# Fitting a minibinder to a methyltransferase surface

A surface that mixes small nonpolar side chains, prolines, exposed backbone and acidic residues poses a chemical problem: a binder must cover the greasy parts without stranding the polar groups away from water. The target here, methylated-DNA--protein-cysteine methyltransferase from Lactobacillaceae, offered such a surface to an 84-residue minibinder. All structures and binding outcomes were computed, and none came from experiment.

Target sequence: MRYQLTTPSPLGNLTLLGDDQALYGLWFADQQHFGADYDLSAIPTGSTAPLNLALDWLSAYFDGQAPAPFDLPLQPEVTDFRARVLQVLTQIPYGQTVTYQQIANQLGQPNAVRAVGGAVGHNPLSIMIPCHRVVGRAGDLTGYAGGLDRKIALLTLEGHDPATLAQHHL

Starting binder: MREERLDLDDPRLFERFSPQGIRALIFIFSRLRPKSSGGSFDYLDFAREMEGKSDEELKELFKANKEALKEGYDIWWERRRRRQ

Folding the sequences together gives this model.
Amino acid sequence: MRYQLTTPSPLGNLTLLGDDQALYGLWFADQQHFGADYDLSAIPTGSTAPLNLALDWLSAYFDGQAPAPFDLPLQPEVTDFRARVLQVLTQIPYGQTVTYQQIANQLGQPNAVRAVGGAVGHNPLSIMIPCHRVVGRAGDLTGYAGGLDRKIALLTLEGHDPATLAQHHL
Amino acid sequence: MREERLDLDDPRLFERFSPQGIRALIFIFSRLRPKSSGGSFDYLDFAREMEGKSDEELKELFKANKEALKEGYDIWWERRRRRQ
């Protein structure tokens, strides 16, 4: 049985979705694509072992540690192509960034940059699948479902210079 | 000098960062400053404290805590240098 759980964070409330086996969602309040295709109004509040793992993971992350996505039973329910993109995102090290083109090249589909952007923007597991670490060619932040301010914040927490990141905001 | 650092005394900072951006800077730098009481930073307490603050309240909080934020920013910068 699936449950949702809302927890405060330094960047606003976060809503988790999981069951006894896996985590399916993590969304900032007011982000784009909040709740994905799930009807969250039909999902009861509650907790599970994966949901408790997620809370501990978020505590470590916001304490400035670098918890790994593979410590969590993440199961994004997306298309096969998007799943491959998200798998690449989980490999981006804490404190680093990659470009949309680099992801497309790694998938063996160098012409698929627009589709990669769609997959990154529809990531149902904010922070844990680190789509905030994906940038444009010149380091442009381009977009983030949670808003560019949150993207700057996550990257600053991970050690990127906020002065440089803010220049790309304009 | 190639290093570029934010000037936390520059009022134009509030033009470069939105109110949510200012909230994030307060979070990131305030958690790093030395604690006189020896207590640890609790991000959940921070999140609860920030709940419902207006844009102007966030700017005032930044200004009122500027010296502590500068200390945290120095620590943040030193940690960044060590990772390079």

At the start, binder helix 2 laid A24, F27 and I28 across a patch that included target F62, A153, T156 and L157. Helix 3 covered target P8 to P10, helix 4 met the stretch around target G159 to P162, and the binder's early loops reached target D149, A163 and A166. Each round made replacements in the best binder design so far.

## Helix 2 and the loops before it

In round 1, R23Y/L25V was predicted to impair binding severely. Binder R23 had hydrogen-bonded to the backbone of target S9 and P10, while L25 had only grazed target P162. The variant could not be placed reliably on the target, so there were no new contacts to interpret.

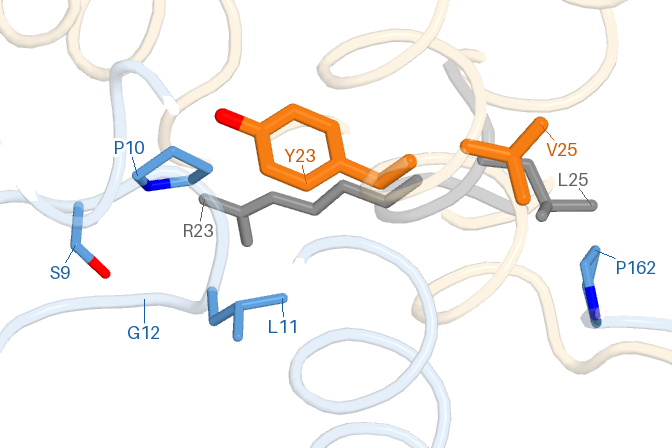
R23Y/L25V near target S9 to G12 and P162, with old side chains in gray, new ones in orange and target residues in blue. Each close-up shows one of several predicted models, with close polar atoms joined by dashes; the description keeps to bonds found in a majority of the models.

Round 2, R23Q/W76F, was predicted to improve binding and was carried forward. The shorter, neutral Q23 kept a hydrogen bond to the backbone of target P10. On helix 4, F76 lost tryptophan's bond to the target T156 backbone but covered the same residues. The lost bonds were apparently dispensable, though neither replacement could be credited alone.

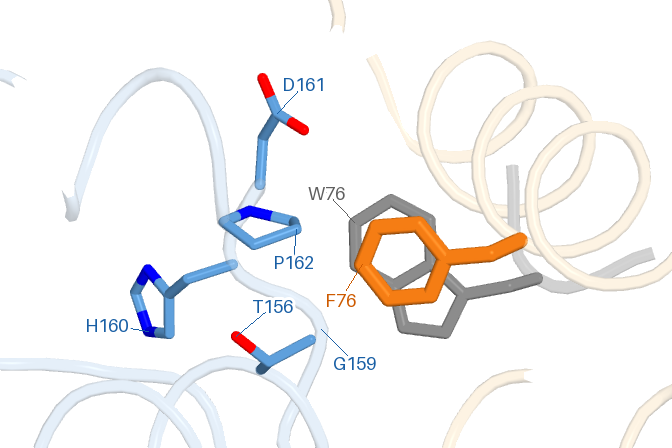
W76F beside target T156 and G159 to P162.

F17I/Q20F, in round 3, was computed to be unfavorable. Binder loop residue F17 had rested on target A166, whereas isoleucine found no lasting partner. On helix 2, F20 kept glutamine's contact with target R150 and added target L11, which may have been too little to offset the loss in the loop.

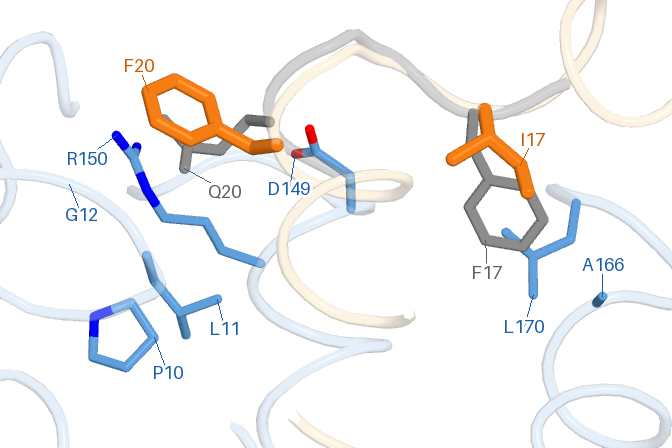
F17I/Q20F with target L11, D149, R150 and A166.

Round 4 tried R5A/F17L, which was predicted to diminish binding greatly. Binder position 5 only brushed target A163 with either side chain. L17 gave up the packing on target A166 for glancing contacts with target D149 and L170, suggesting that a branched aliphatic group could not stand in for the flat ring.

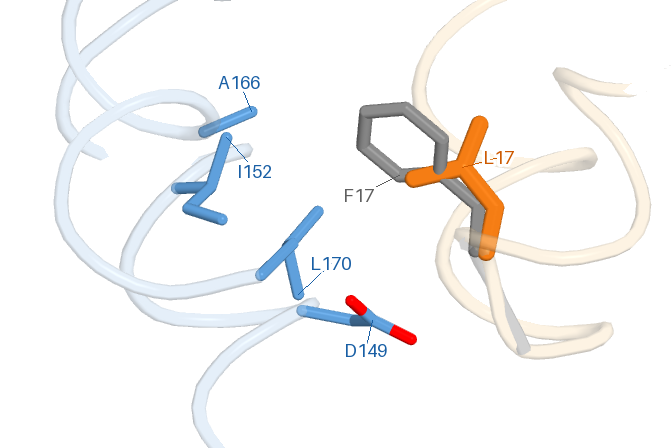
F17L among target D149, I152, A166 and L170.

## Helices 3 and 4 and the proline-bearing flanks

In round 5, R16K/A47Q was computed to be strongly unfavorable. Binder position 16, on helix 1, had little contact before or after. On helix 3, A47 had sat against target P8 and S9; glutamine kept the P8 contact and hydrogen-bonded to target N13 and the S9 backbone. Those bonds may not have repaid the cost of fitting and desolvating a larger polar group.

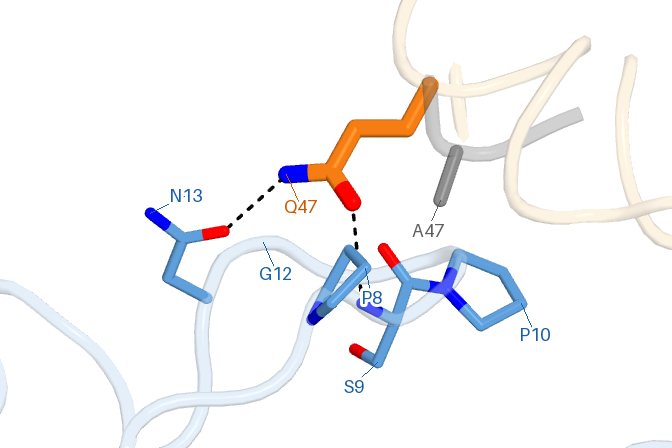
A47Q next to target P8, S9 and N13.

A large predicted impairment of binding followed L25K/R80M in round 6. Binder L25, by then packed against target P162, became a lysine that formed a salt bridge with target D149, while M80 lost arginine's contact with target D161. The binder adopted a different pose, so the new ion pair came with a rearranged interface.

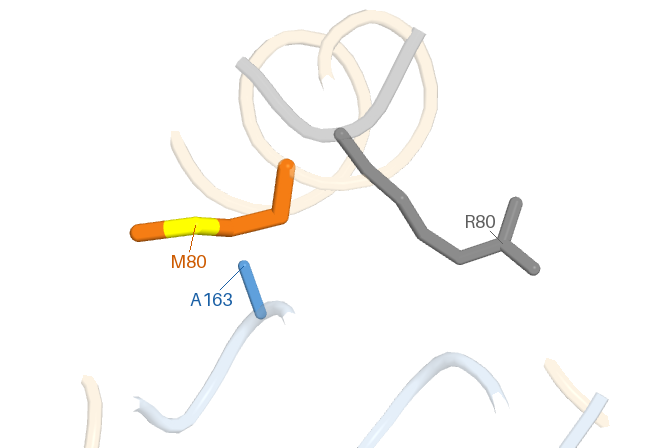
R80M near target A163, with the old binder laid onto the new pose.

Round 7, E3F/L25E, was predicted to diminish binding sharply. Binder E3 had only skimmed target T164, and L25 had lain against target P162. No dependable pose emerged. A carboxylate is a poor partner for a proline ring, which offered one possible explanation.

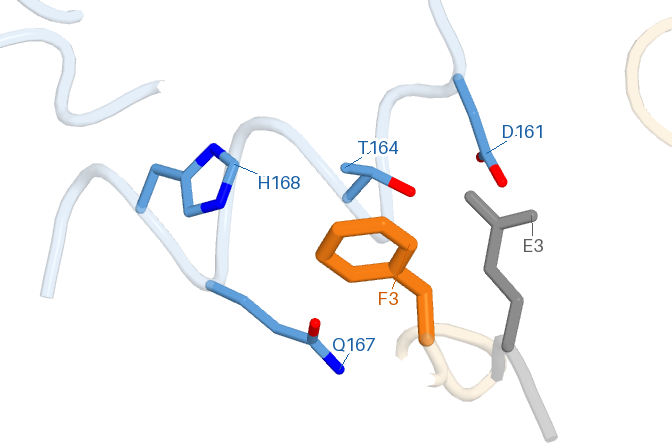
E3F with target D161, T164, Q167 and H168.

In round 8, E4R/F76L was predicted to boost binding, giving a new best design so far. Binder position 4 stayed at the fringe of target D161 and A163. The smaller L76 kept only target G159 as a packing partner, but binder Y73 gained contact with target D161, and R80 with target H160. Less bulk may have let these neighbors settle closer, and the charge reversal may have suited the nearby aspartate.

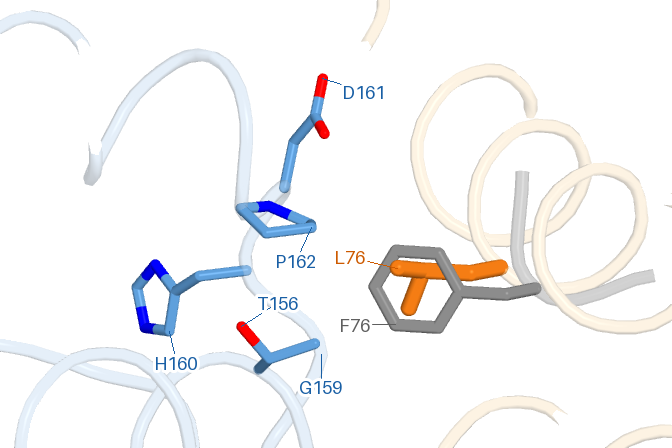
F76L beside target T156 and G159 to P162.

## Around target D149 and R150

Round 9 brought Q20W/I28M, computed to be highly unfavorable. Binder Q20 had by then formed a hydrogen bond with target R150; tryptophan lost it while spreading over target L11, G12 and R150. M28 touched the same residues as isoleucine, and binder F17 lost target I152. The bulky indole or the more flexible methionine could have been responsible.

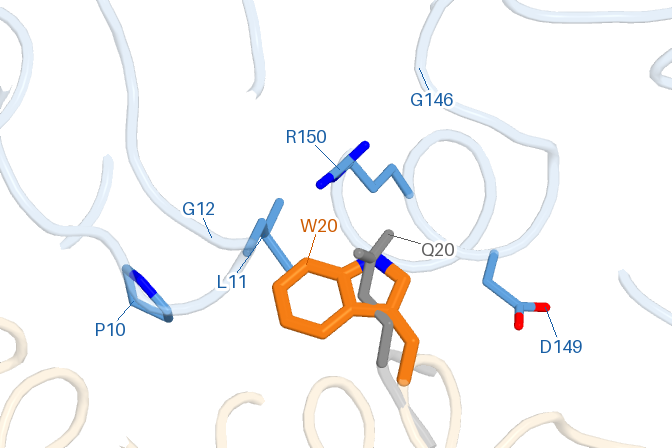
Q20W near target L11, G12 and R150.

F17K/R80H, in round 10, was predicted to impair binding greatly. Binder K17 exchanged the ring's packing on target I152 and A166 for a salt bridge to target D149. H80 still touched target D161 but lacked arginine's salt bridge to it and its reach to target G159 and H160. The pose shifted and binder L25 left target P162, so the new charge pair seemed poor compensation.

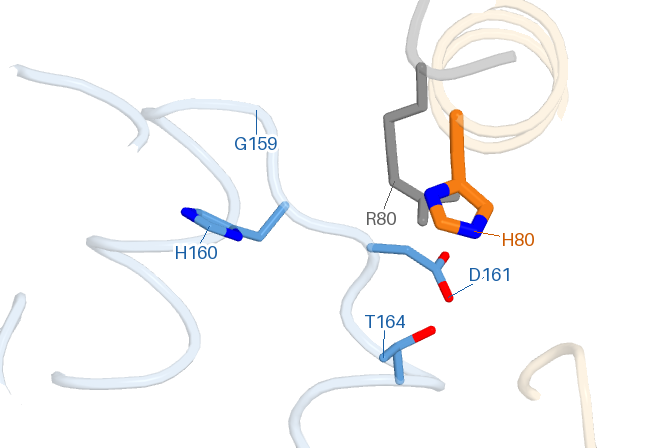
R80H with target G159, H160, D161 and T164.

In round 11, Q20M/P34F was computed to be favorable, and both replacements were kept. Binder M20 gave up the hydrogen bond but lay against target L11 and R150, perhaps fitting more easily than the rings tried there. F34 had no persistent target contact, yet neighboring binder K35 gained a salt bridge to target D63. Removing a proline may have regularized that part of helix 2, though the two effects were not separated.

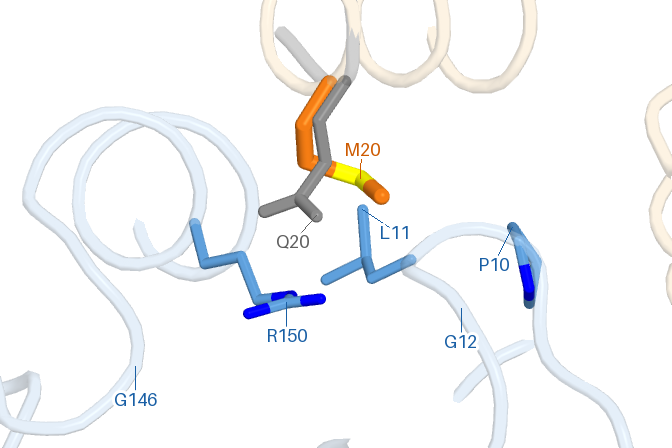
Q20M near target P10, L11, G12 and R150.

Round 12, F17T/S18Y, was predicted to diminish binding steeply. Binder S18 had hydrogen-bonded to target D149 through both backbone and side chain, whereas tyrosine merely brushed target A166. T17 touched target A163 instead of I152 and A166, and the binder sat differently. The original pair probably helped to hold the loop in place.

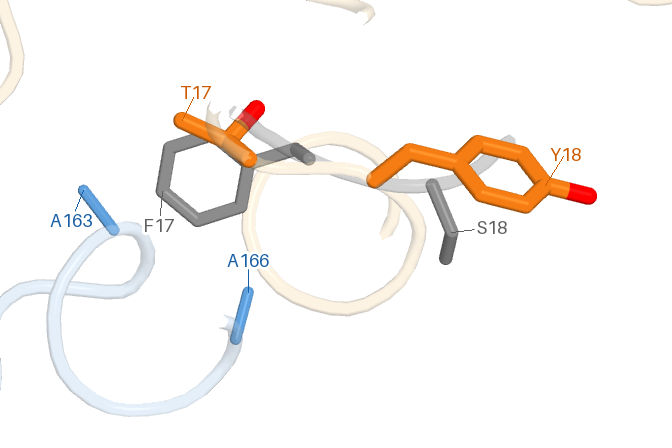
F17T/S18Y near target A163 and A166, with the old binder laid onto the new pose.

## The face of helix 2 and its surroundings

In round 13, A24G/R31W was computed to be very unfavorable. Glycine removed the binder methyl group that had rested on target A153, and it also tends to loosen helices. In the altered pose, binder W31 lay on target P10 and bonded to the backbone of target F62, whereas arginine had bonded to that of D63. Either change could have unseated the helix.

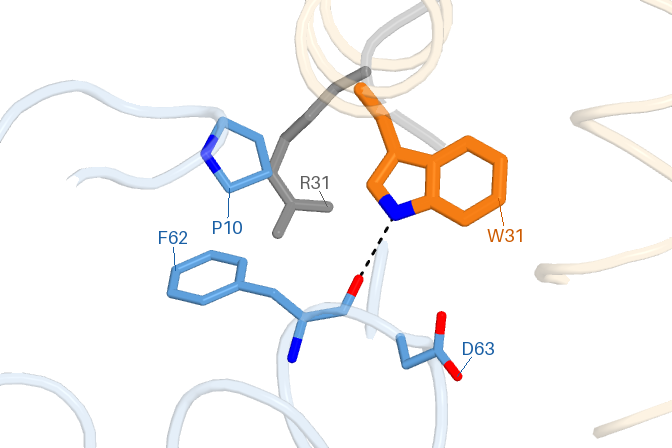
R31W with target P10, F62 and D63, with the old binder laid onto the new pose.

I28E/K35R left predicted binding about the same in round 14 and was not adopted. Binder E28 lost target A153 but still packed against target T156 and L157, adding a hydrogen bond to the L157 backbone. R35 preserved the salt bridge to target D63 and also bonded to its backbone. Polar gains may have balanced the lost packing.

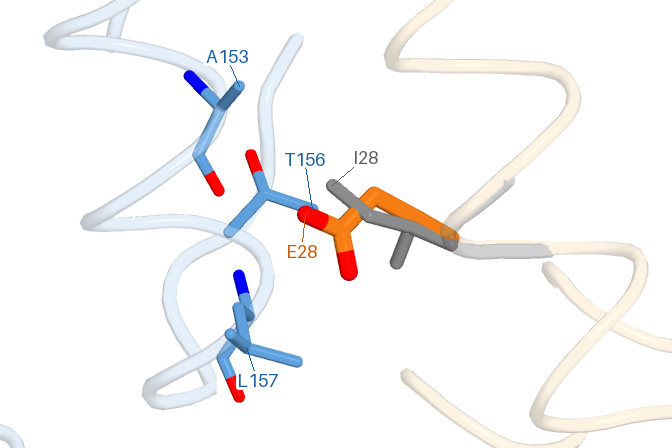
I28E against target A153, T156 and L157.

Round 15, R2E/G21E, was computed to be roughly neutral and was set aside. Binder position 2 had no stable contact in either form. E21 packed against target D149 despite their like charges, but binder S18 lost its backbone bond to that residue, and F17 and I28 each lost some packing. Contacts appeared to have been traded with no net benefit.

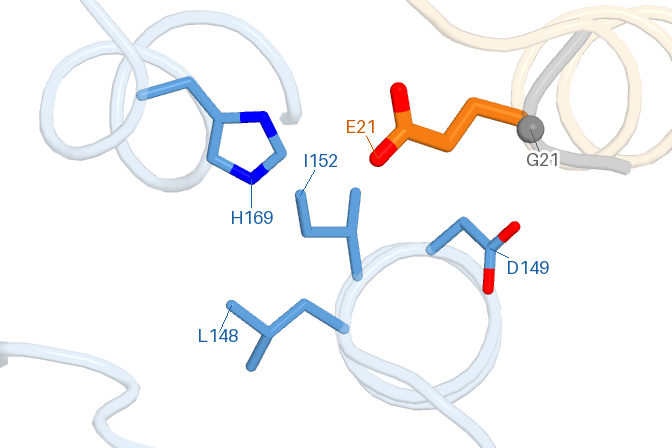
G21E near target L148, D149, I152 and H169.

In round 16, L6K/I28T was predicted to impair binding. Binder loop residue L6 had covered target P162 and A163, and lysine held on to neither. The smaller T28 kept target T156 but lost A153 and L157. Both replacements withdrew nonpolar contact, a plausible cause of the decline.

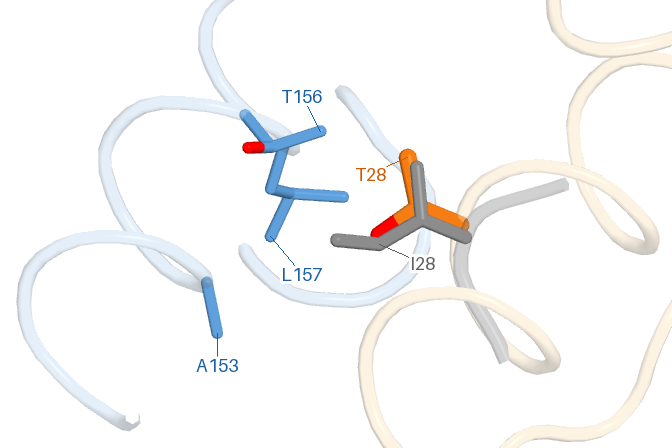
I28T beside target A153, T156 and L157.

L25W/I28F, in round 17, was computed to be markedly unfavorable. Binder W25 still met target P162, while F28 kept target T156 and L157 but lost A153. Binder L76 also came away from target G159. The larger rings found no additional partners and may have propped the surfaces apart.

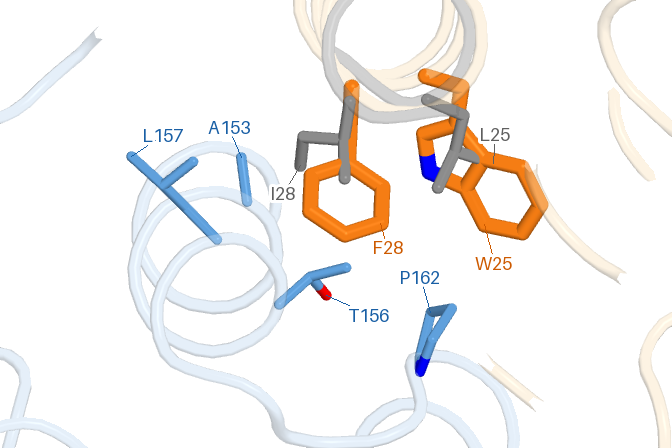
L25W/I28F with target A153, T156, L157 and P162.

Round 18, R16L/G21E, made little difference to predicted binding and was not retained. Binder L16 packed against target A166 and L170, where arginine had made only glancing contacts. E21 again met target D149, with the same losses at binder F17, S18 and I28 as in round 15, which may have offset the added packing.

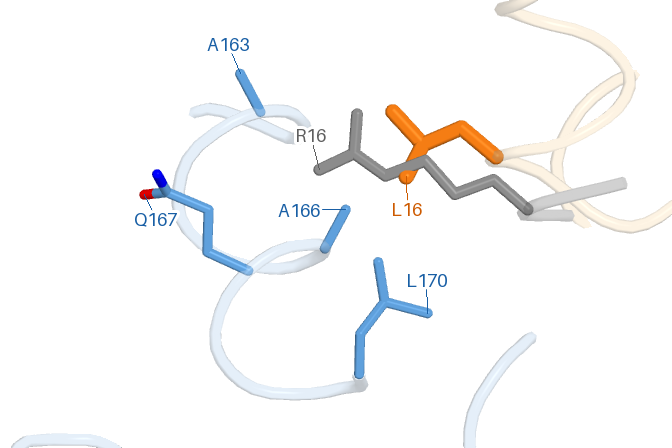
R16L near target A163, A166, Q167 and L170.

## The interface as a whole

The best design overall came from round 11 and carried E4R/Q20M/R23Q/P34F/W76L relative to the start. Together, these replacements were predicted to improve binding greatly, and the interface was modelled with confidence.

Final binder: MRERRLDLDDPRLFERFSPMGIQALIFIFSRLRFKSSGGSFDYLDFAREMEGKSDEELKELFKANKEALKEGYDILWERRRRRQ

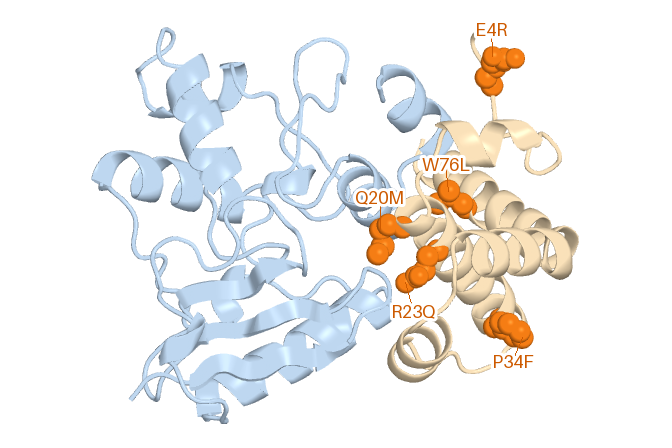
The whole final complex, with the target in pale blue, the binder in pale orange and side chains that differ from the start as orange spheres.

Because replacements came in pairs, preferences at single positions remained inferences. The predictions favored a closely fitting nonpolar face on binder helix 2: flexible M20 on target L11 and R150, small A24 on target A153, L25 on target P162, F27 on target P10 and F62, and I28 on target A153, T156 and L157. Glutamate at binder position 28 was tolerated alongside K35R. In the adjoining binder loops, they favored nonpolar L6, aromatic F17 against target I152 and A166, and small, polar S18 bonded to target D149.

On one flank, the favored binder bonded Q23 to the target P10 backbone, set basic R31 and K35 beside target D63, and covered target P8 to P10 with Y43, L44, F46 and a compact A47. On the other, it placed medium-sized L76 on target G159, with Y73, W77 and a long, basic R80 around target D161.

The predictions disfavored every design that replaced binder F17, L25 or R80, as well as those with rings at binder positions 20 or 28 or glutamine at 47. A new salt bridge or hydrogen bond did not bring a predicted gain by itself, particularly when the binder lost packing or moved to make it.